# Side-chain replacements in a minibinder against a bacterial VOC domain-containing protein

Target sequence: MMEALDFNLTETILGPDGSSFAFFLTTSSTVHNLAFAPGPPNSLHHIAFYVNDRADVIRRVDMLKHRKITTLDYGISRHGIGGVTTTYFFDPSGNRNEFQCGIYEAPTIRGSAPPIVWAGEHIPRGAFYYESAVPANFFEVVT

Starting minibinder: GRITVKIPLPDGTILTTSLDVPDSESTFDVELRLAPKIWKAVLNKSTKERLKKLAENFSIIIEIYIEDN

Predicted structure:
């Protein structure tokens, strides 16, 4: 298990054997600003840009469509993890990027609450709140 | 103007990258121009070597707030 340096663990996903296989961490006022997830070792899965609100996410989707930039199949969705409204896009190099808003604030006192745990049948809602499954191309590393 | 981005890394350090942009450029276009710079900075050979031990079993996700100057 990777040890966090100066990070506070706020959410995690548990596999069937009860071990953690994704970690959501914060060094800031948002509930997370760094995460580790399943994928090719030493790879960068995506970067996420904070935008102001859901209207900004919608405007970003408009602009992405106008520019014919590839997005994930679901367009706009939510993650149960962090509570964000989000959309993903692929830049010309094939890198996965995200616009997101509405992330929960970190606990006022660091370490005062146990991490939120997503396990079993609840894992899909943690990943994509309104979808029945994680999009297939979300797990593919394009870097 | 000049836009500066602070990138938190898994080893607790912060990378900084900047972009000079005309005041007329939209935030969206700035984000599109910043994305490849951020990816290049994080995937830089020196940075990847430094992070190798921390991320050996995982893919990394980084969340960025663009700070106005």
């Amino acid at each position: 298990m990777m040890e966090a340096l100066d990070f506070n663990l706020t959410e995690t996903i548990l596999g069937p054997d009860g071990s953690s296989f994704a970690f959501f961490l914060t060094t800031s006022s948002t509930v997370h600003n760094l995460a580790f997830a399943p994928g090719p070792p030493n790879s960068l899965h995506h970067i996420a840009f904070y935008v102001n609100d859901r209207a900004d996410v919608i405007r970003r989707v408009d602009m992405l469509k106008h520019r014919k930039i590839t997005t994930l199949d679901y367009g706009i969705s939510r993650h149960g993890i962090g509570g964000v409204t989000t959309t993903y896009f692929f830049d010309p190099s094939g890198n996965r990027n995200e616009f997101q808003c509405g992330i929960y604030e970190a606990p006022t006192i660091r370490g005062s609450a146990p991490p939120i745990v997503w396990a079993g049948e609840h894992i899909p809602r943690g990943a994509f709140y309104y979808e029945s499954a994680v999009p297939a191309n979300f797990f593919e590393v394009v870097t | 103007g000049r836009i500066t981005v602070k990138i938190p890394l898994p080893d607790g350090t912060i990378l900084t990258t900047s972009l000079d942009v005309p005041d007329s450029e939209s935030t969206f276009d700035v984000e599109l121009r910043l994305a490849p710079k951020i990816w290049k900075a994080v995937l830089n050979k020196s940075t990847k070597e430094r992070l190798k031990k921390l991320a050996e079993n995982f893919s990394i996700i980084i969340e960025i707030y663009i700070e106005d100057n």

Every structure and binding outcome here is a computed prediction, and none comes from measurement.

## Step 1: S59->F, I62->K and I64->W

This variant is predicted to bind less tightly than the parent sequence, here the starting design. All three positions lie on the binder's third strand, which pairs with the target's backbone. S59 also hydrogen-bonds to target S43 and H45, while I62 and I64 rest against target L44 and F49. The variant cannot be placed reliably, perhaps because added bulk and charge disturb the pairing.

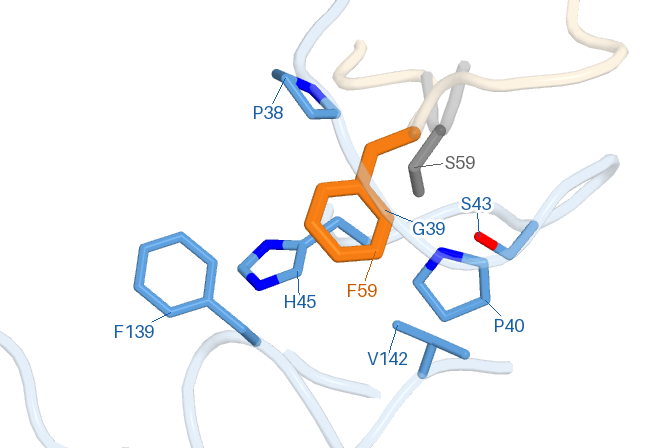
S59->F beside target G39, S43 and H45, with the old side chain gray, the new one orange and the target's residues blue. These views use one predicted model apiece and draw its polar contacts as dashes; the description keeps to bonds found in a majority of the models.

## Step 2: Y65->R

On this prediction, Y65->R would make little difference to binding. Near the end of the third strand, arginine lies against target Y50 as tyrosine does, so this contact seems not to require a ring. The parent sequence is kept.

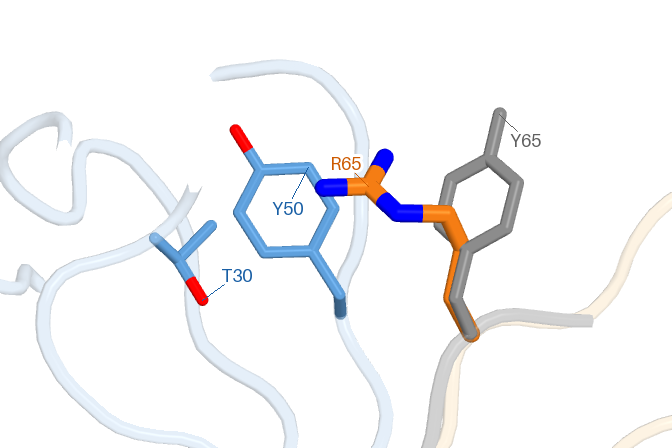
Y65->R near target T30 and Y50.

## Step 3: F58->M

Introducing F58->M is predicted to lower binding. At the start of the third strand, methionine keeps phenylalanine's contacts with target F23, F36 and A37. The contacts do not explain the loss, though a flat ring may fit these aromatic neighbours better than a flexible chain. F58 stays.

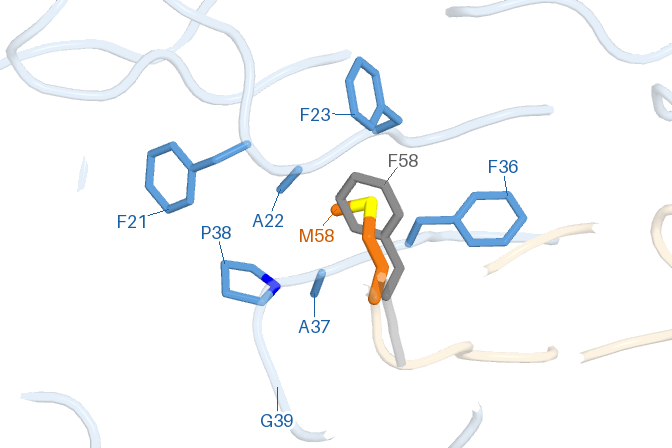
F58->M among target F23, F36 and A37.

## Step 4: D11->F, G12->I and W39->S

This variant is predicted to bind far less tightly than the parent sequence and is dropped. Binder D11 and G12 only graze the target near L5. W39, on the first helix, lies among target L44, H46, I47, N95 and R96 and hydrogen-bonds to N97. No reliable complex emerges for comparison. Losing the large indole ring is the likeliest cause, although the other replacements could strain the binder's fold.

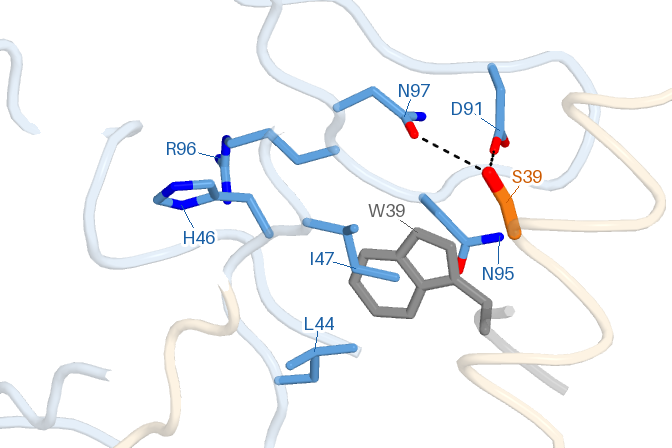
W39->S with target L44, H46, I47, N95, R96 and N97.

## Step 5: F28->L

By this prediction, F28->L would weaken binding. On the first helix, F28 nestles against target F99 and the helical residues R60, M63, L64 and R67. With leucine, the binder's placement becomes uncertain, suggesting that a smaller hydrophobic side chain cannot fill this site. F28 stays.

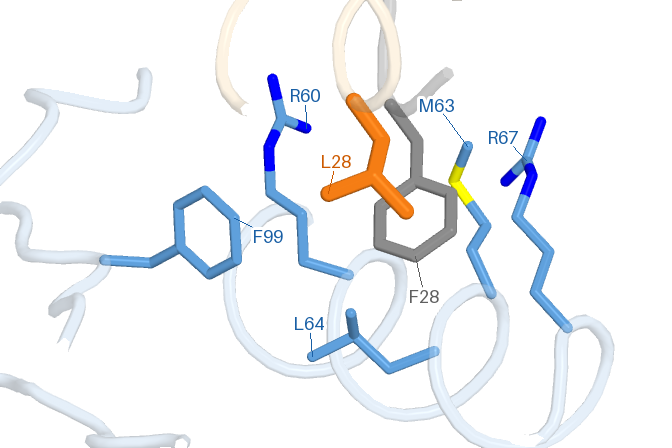
F28->L with target R60, M63, L64, R67 and F99.

## Step 6: E31->Q

Introducing E31->Q is expected to raise binding. This first-helix residue keeps its contacts with target F49 and F99, while its salt bridge to target R60 becomes a hydrogen bond. Burying a charge beside aromatic rings is costly, so a neutral amide may suit the spot better. Elsewhere, binder S59 gains packing with target H45, and binder L32 loses target I69. Q31 enters the parent sequence.

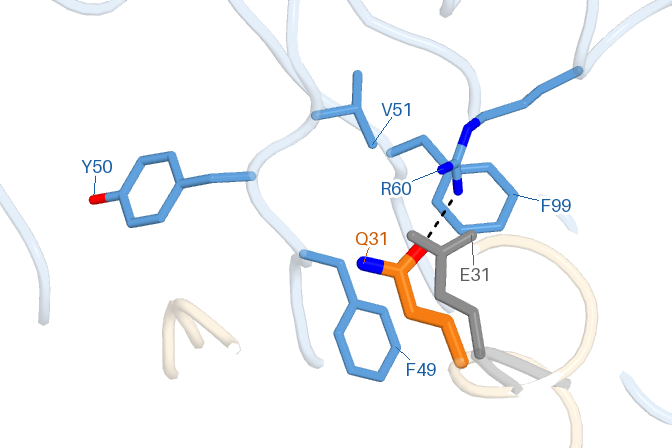
E31->Q beside target F49, R60 and F99.

## Step 7: F58->H and E63->F

This variant is predicted to bind more tightly than the parent sequence. Binder H58 keeps a ring against target F23, F36 and A37 and adds hydrogen bonds to the backbone of target S20, F21 and G39. Further along the strand, F63 gives up glutamate's hydrogen bonds to target H32 and Y50 but packs more widely, reaching L34, A35 and Q100. Either replacement could account for the gain, and both are carried forward.

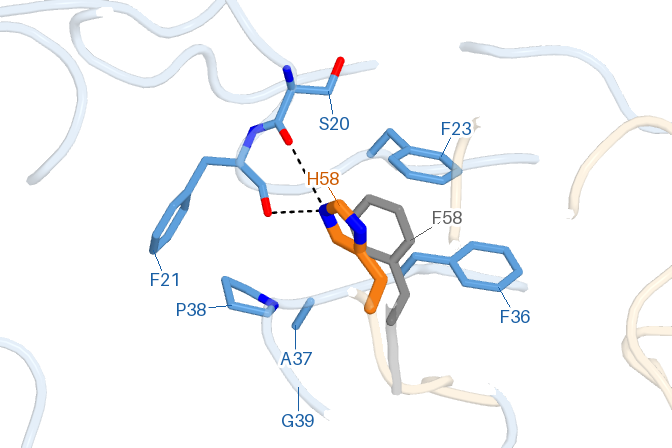
F58->H with target S20, F21, F23, F36, A37 and G39.

## Step 8: Y65->R

In the updated parent sequence, Y65->R would make predicted binding weaker. Arginine again touches target Y50, but the distant binder W39 loses its contact with target R96 and its hydrogen bond to N97. The local contact cannot explain the difference from step 2, so the effect may depend on the surrounding sequence. The replacement is not kept.

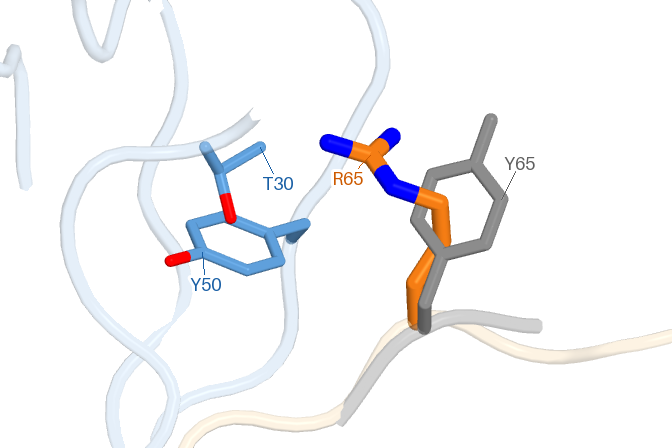
Y65->R alongside target T30 and Y50.

## Step 9: I14->T, L15->V and A55->V

Introducing these replacements is predicted to lower binding. Binder positions 14 and 15, on the second strand, have little contact with the target before or after. On the second helix, V55 meets target F36 as alanine does. Binder W39 loses its links to target H45 and N97, which may reflect a shifted fit, but no single cause stands out. The parent sequence stands.

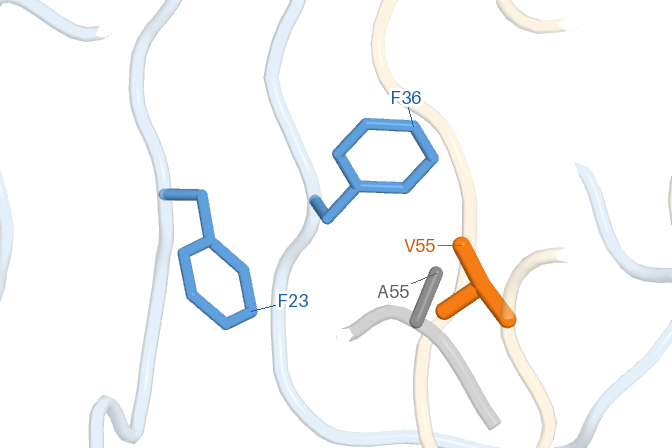
A55->V near target F23 and F36.

## Step 10: L51->I, I60->M and Y65->R

This variant is predicted to bind more tightly than the parent sequence. On the second helix, I51 keeps target F7 and F36 but loses L25. On the third strand, M60 retains packing with target F36 and L44 and the backbone pairing, while R65 still meets target Y50.

The contacts offer no clear reason for the gain. Since Y65->R alone does not help, a better hydrophobic fit around target F36 is plausible. All three replacements are carried forward.

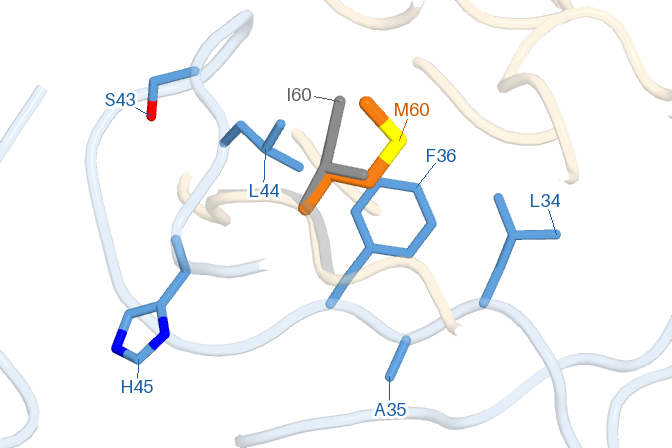
I60->M among target F36, S43, L44 and H45.

## Step 11: E56->K and I66->L

On this prediction, E56->K with I66->L would leave binding about the same. Binder loop position 56 only brushes target P41 with either charge, and leucine takes over isoleucine's contact with target F49. A peripheral charge reversal and a conservative swap appear tolerable together, but neither is adopted.

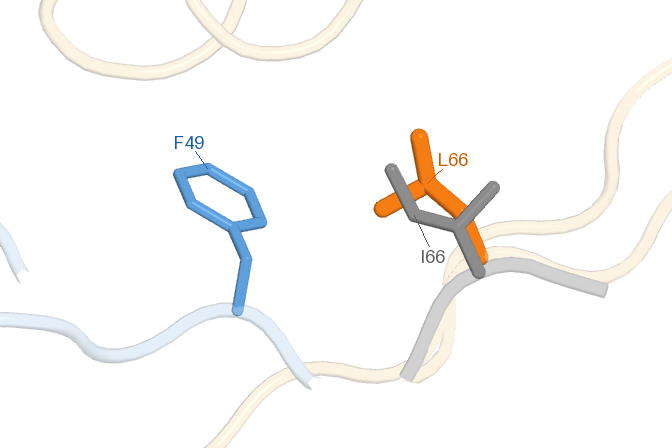
I66->L beside target F49.

## Step 12: T27->E and F63->Q

Introducing this pair is expected to lower binding. On the first helix, E27 turns a glancing contact with target R60 into a salt bridge. Binder Q63 hydrogen-bonds to target H32 and Q100 but loses the ring's packing with H32, L34, A35, A48 and Q100. The new polar bonds apparently fail to repay that lost surface, and the pair is dropped.

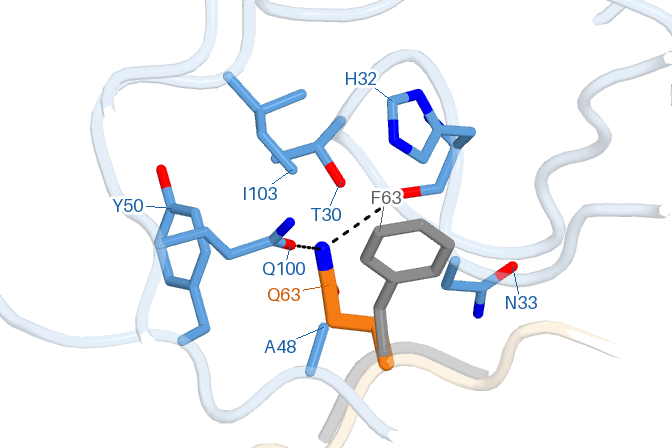
F63->Q with target H32, N33, A48, Y50 and Q100.

## Step 13: F28->V, Q31->R and A55->Y

This variant is predicted to bind far less tightly than the parent sequence and is set aside. It has no dependable modelled position, so any explanation is tentative. Valine shrinks binder position 28 even further than leucine does, R31 could repel target R60, and Y55 could crowd target F36.

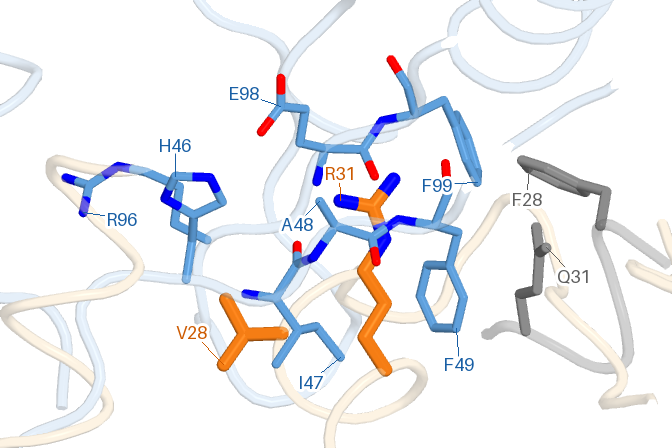
F28->V and Q31->R laid onto the parent sequence's pose, near target I47, F49, E98 and F99.

## Step 14: P10->L and I38->L

By this prediction, P10->L with I38->L would weaken binding. In a binder loop, L10 makes firmer contact with target L34 than proline does. On the first helix, however, L38 loses isoleucine's steady contact with target I47 and F49, and binder V42, L43 and M60 all lose target L44. Leucine's different branching may unseat the helix. Neither replacement is kept.

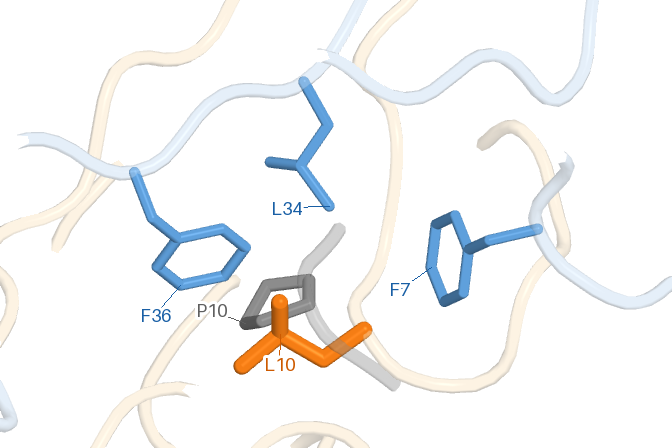
P10->L near target F7, L34 and F36.

## Step 15: P10->L, S24->G and I38->L

Introducing these replacements is predicted to lower binding. Binder L10 only skims target F7 and L34, and loop position 24 makes no lasting contact as serine or glycine. Binder L38 keeps target F49 but loses I47, while neighbouring W39 loses target H46, I47 and N95. This again suggests a poorly seated helix, though I38->L is never tried alone. The parent sequence is unchanged.

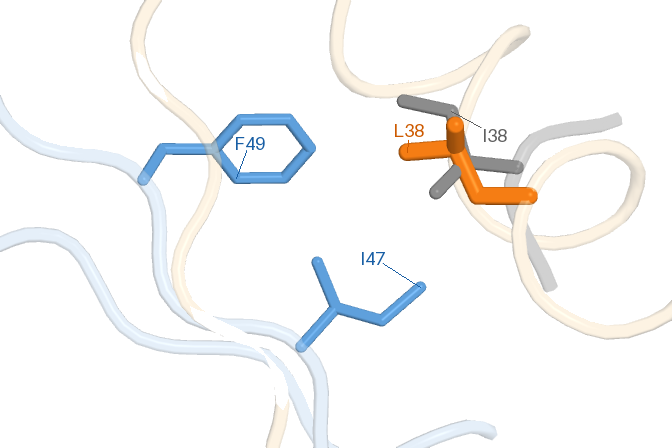
I38->L beside target I47 and F49.

## Step 16: I62->L

The I62->L variant is predicted to bind less tightly than the parent sequence. Binder L62 preserves backbone pairing with target H46 and A48 and still touches L44, but loses L34 and I47. Isoleucine's branching close to the backbone suits strands and probably fills this space better. I62 stays.

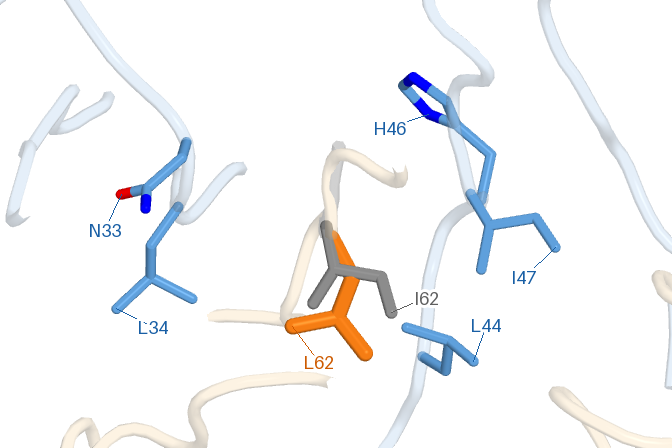
I62->L among target L34, L44, H46 and I47.

## The resulting design

The best design comes from step 10 and carries E31->Q, L51->I, F58->H, I60->M, E63->F and Y65->R. It has a confidently modelled interface and is predicted to bind far more tightly than the starting design.

Final sequence: GRITVKIPLPDGTILTTSLDVPDSESTFDVQLRLAPKIWKAVLNKSTKERIKKLAENHSMIIFIRIEDN

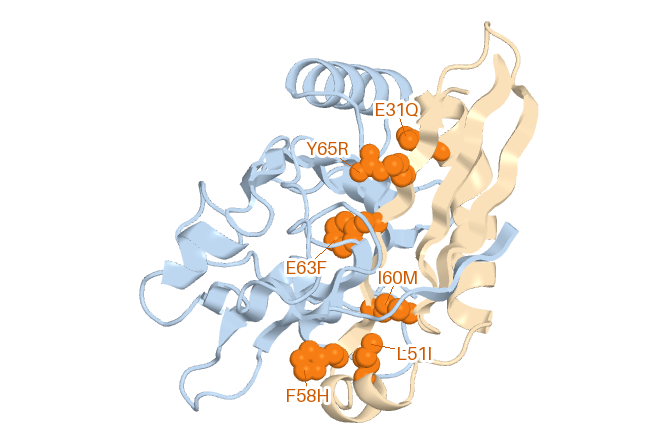
The final complex, with the target pale blue, the binder pale orange and the side chains that differ from the start as orange spheres.

## What this target wants from a binder

The predictions favor a binder strand that pairs with target N33 to A37 on one side and S43 to Y50 on the other. Along it, they prefer a ring at 58, small polar S59, hydrophobic M60, isoleucine at 62 and broad aromatic packing at 63. Support for H58, M60 and F63 comes from combined replacements.

On the binder's first helix, they favor large aromatics at 28 and 39, isoleucine at 38, and neutral glutamine at 31 facing target R60. Positions 56 and 66 look more forgiving, and the effect of R65 varies with context.

The predictions argue against shrinking F28 or W39, loading the paired strand's 59, 62 and 64 with bulk or charge, and trading broad packing for polar bonds. Even isoleucine and leucine are not reliably interchangeable here.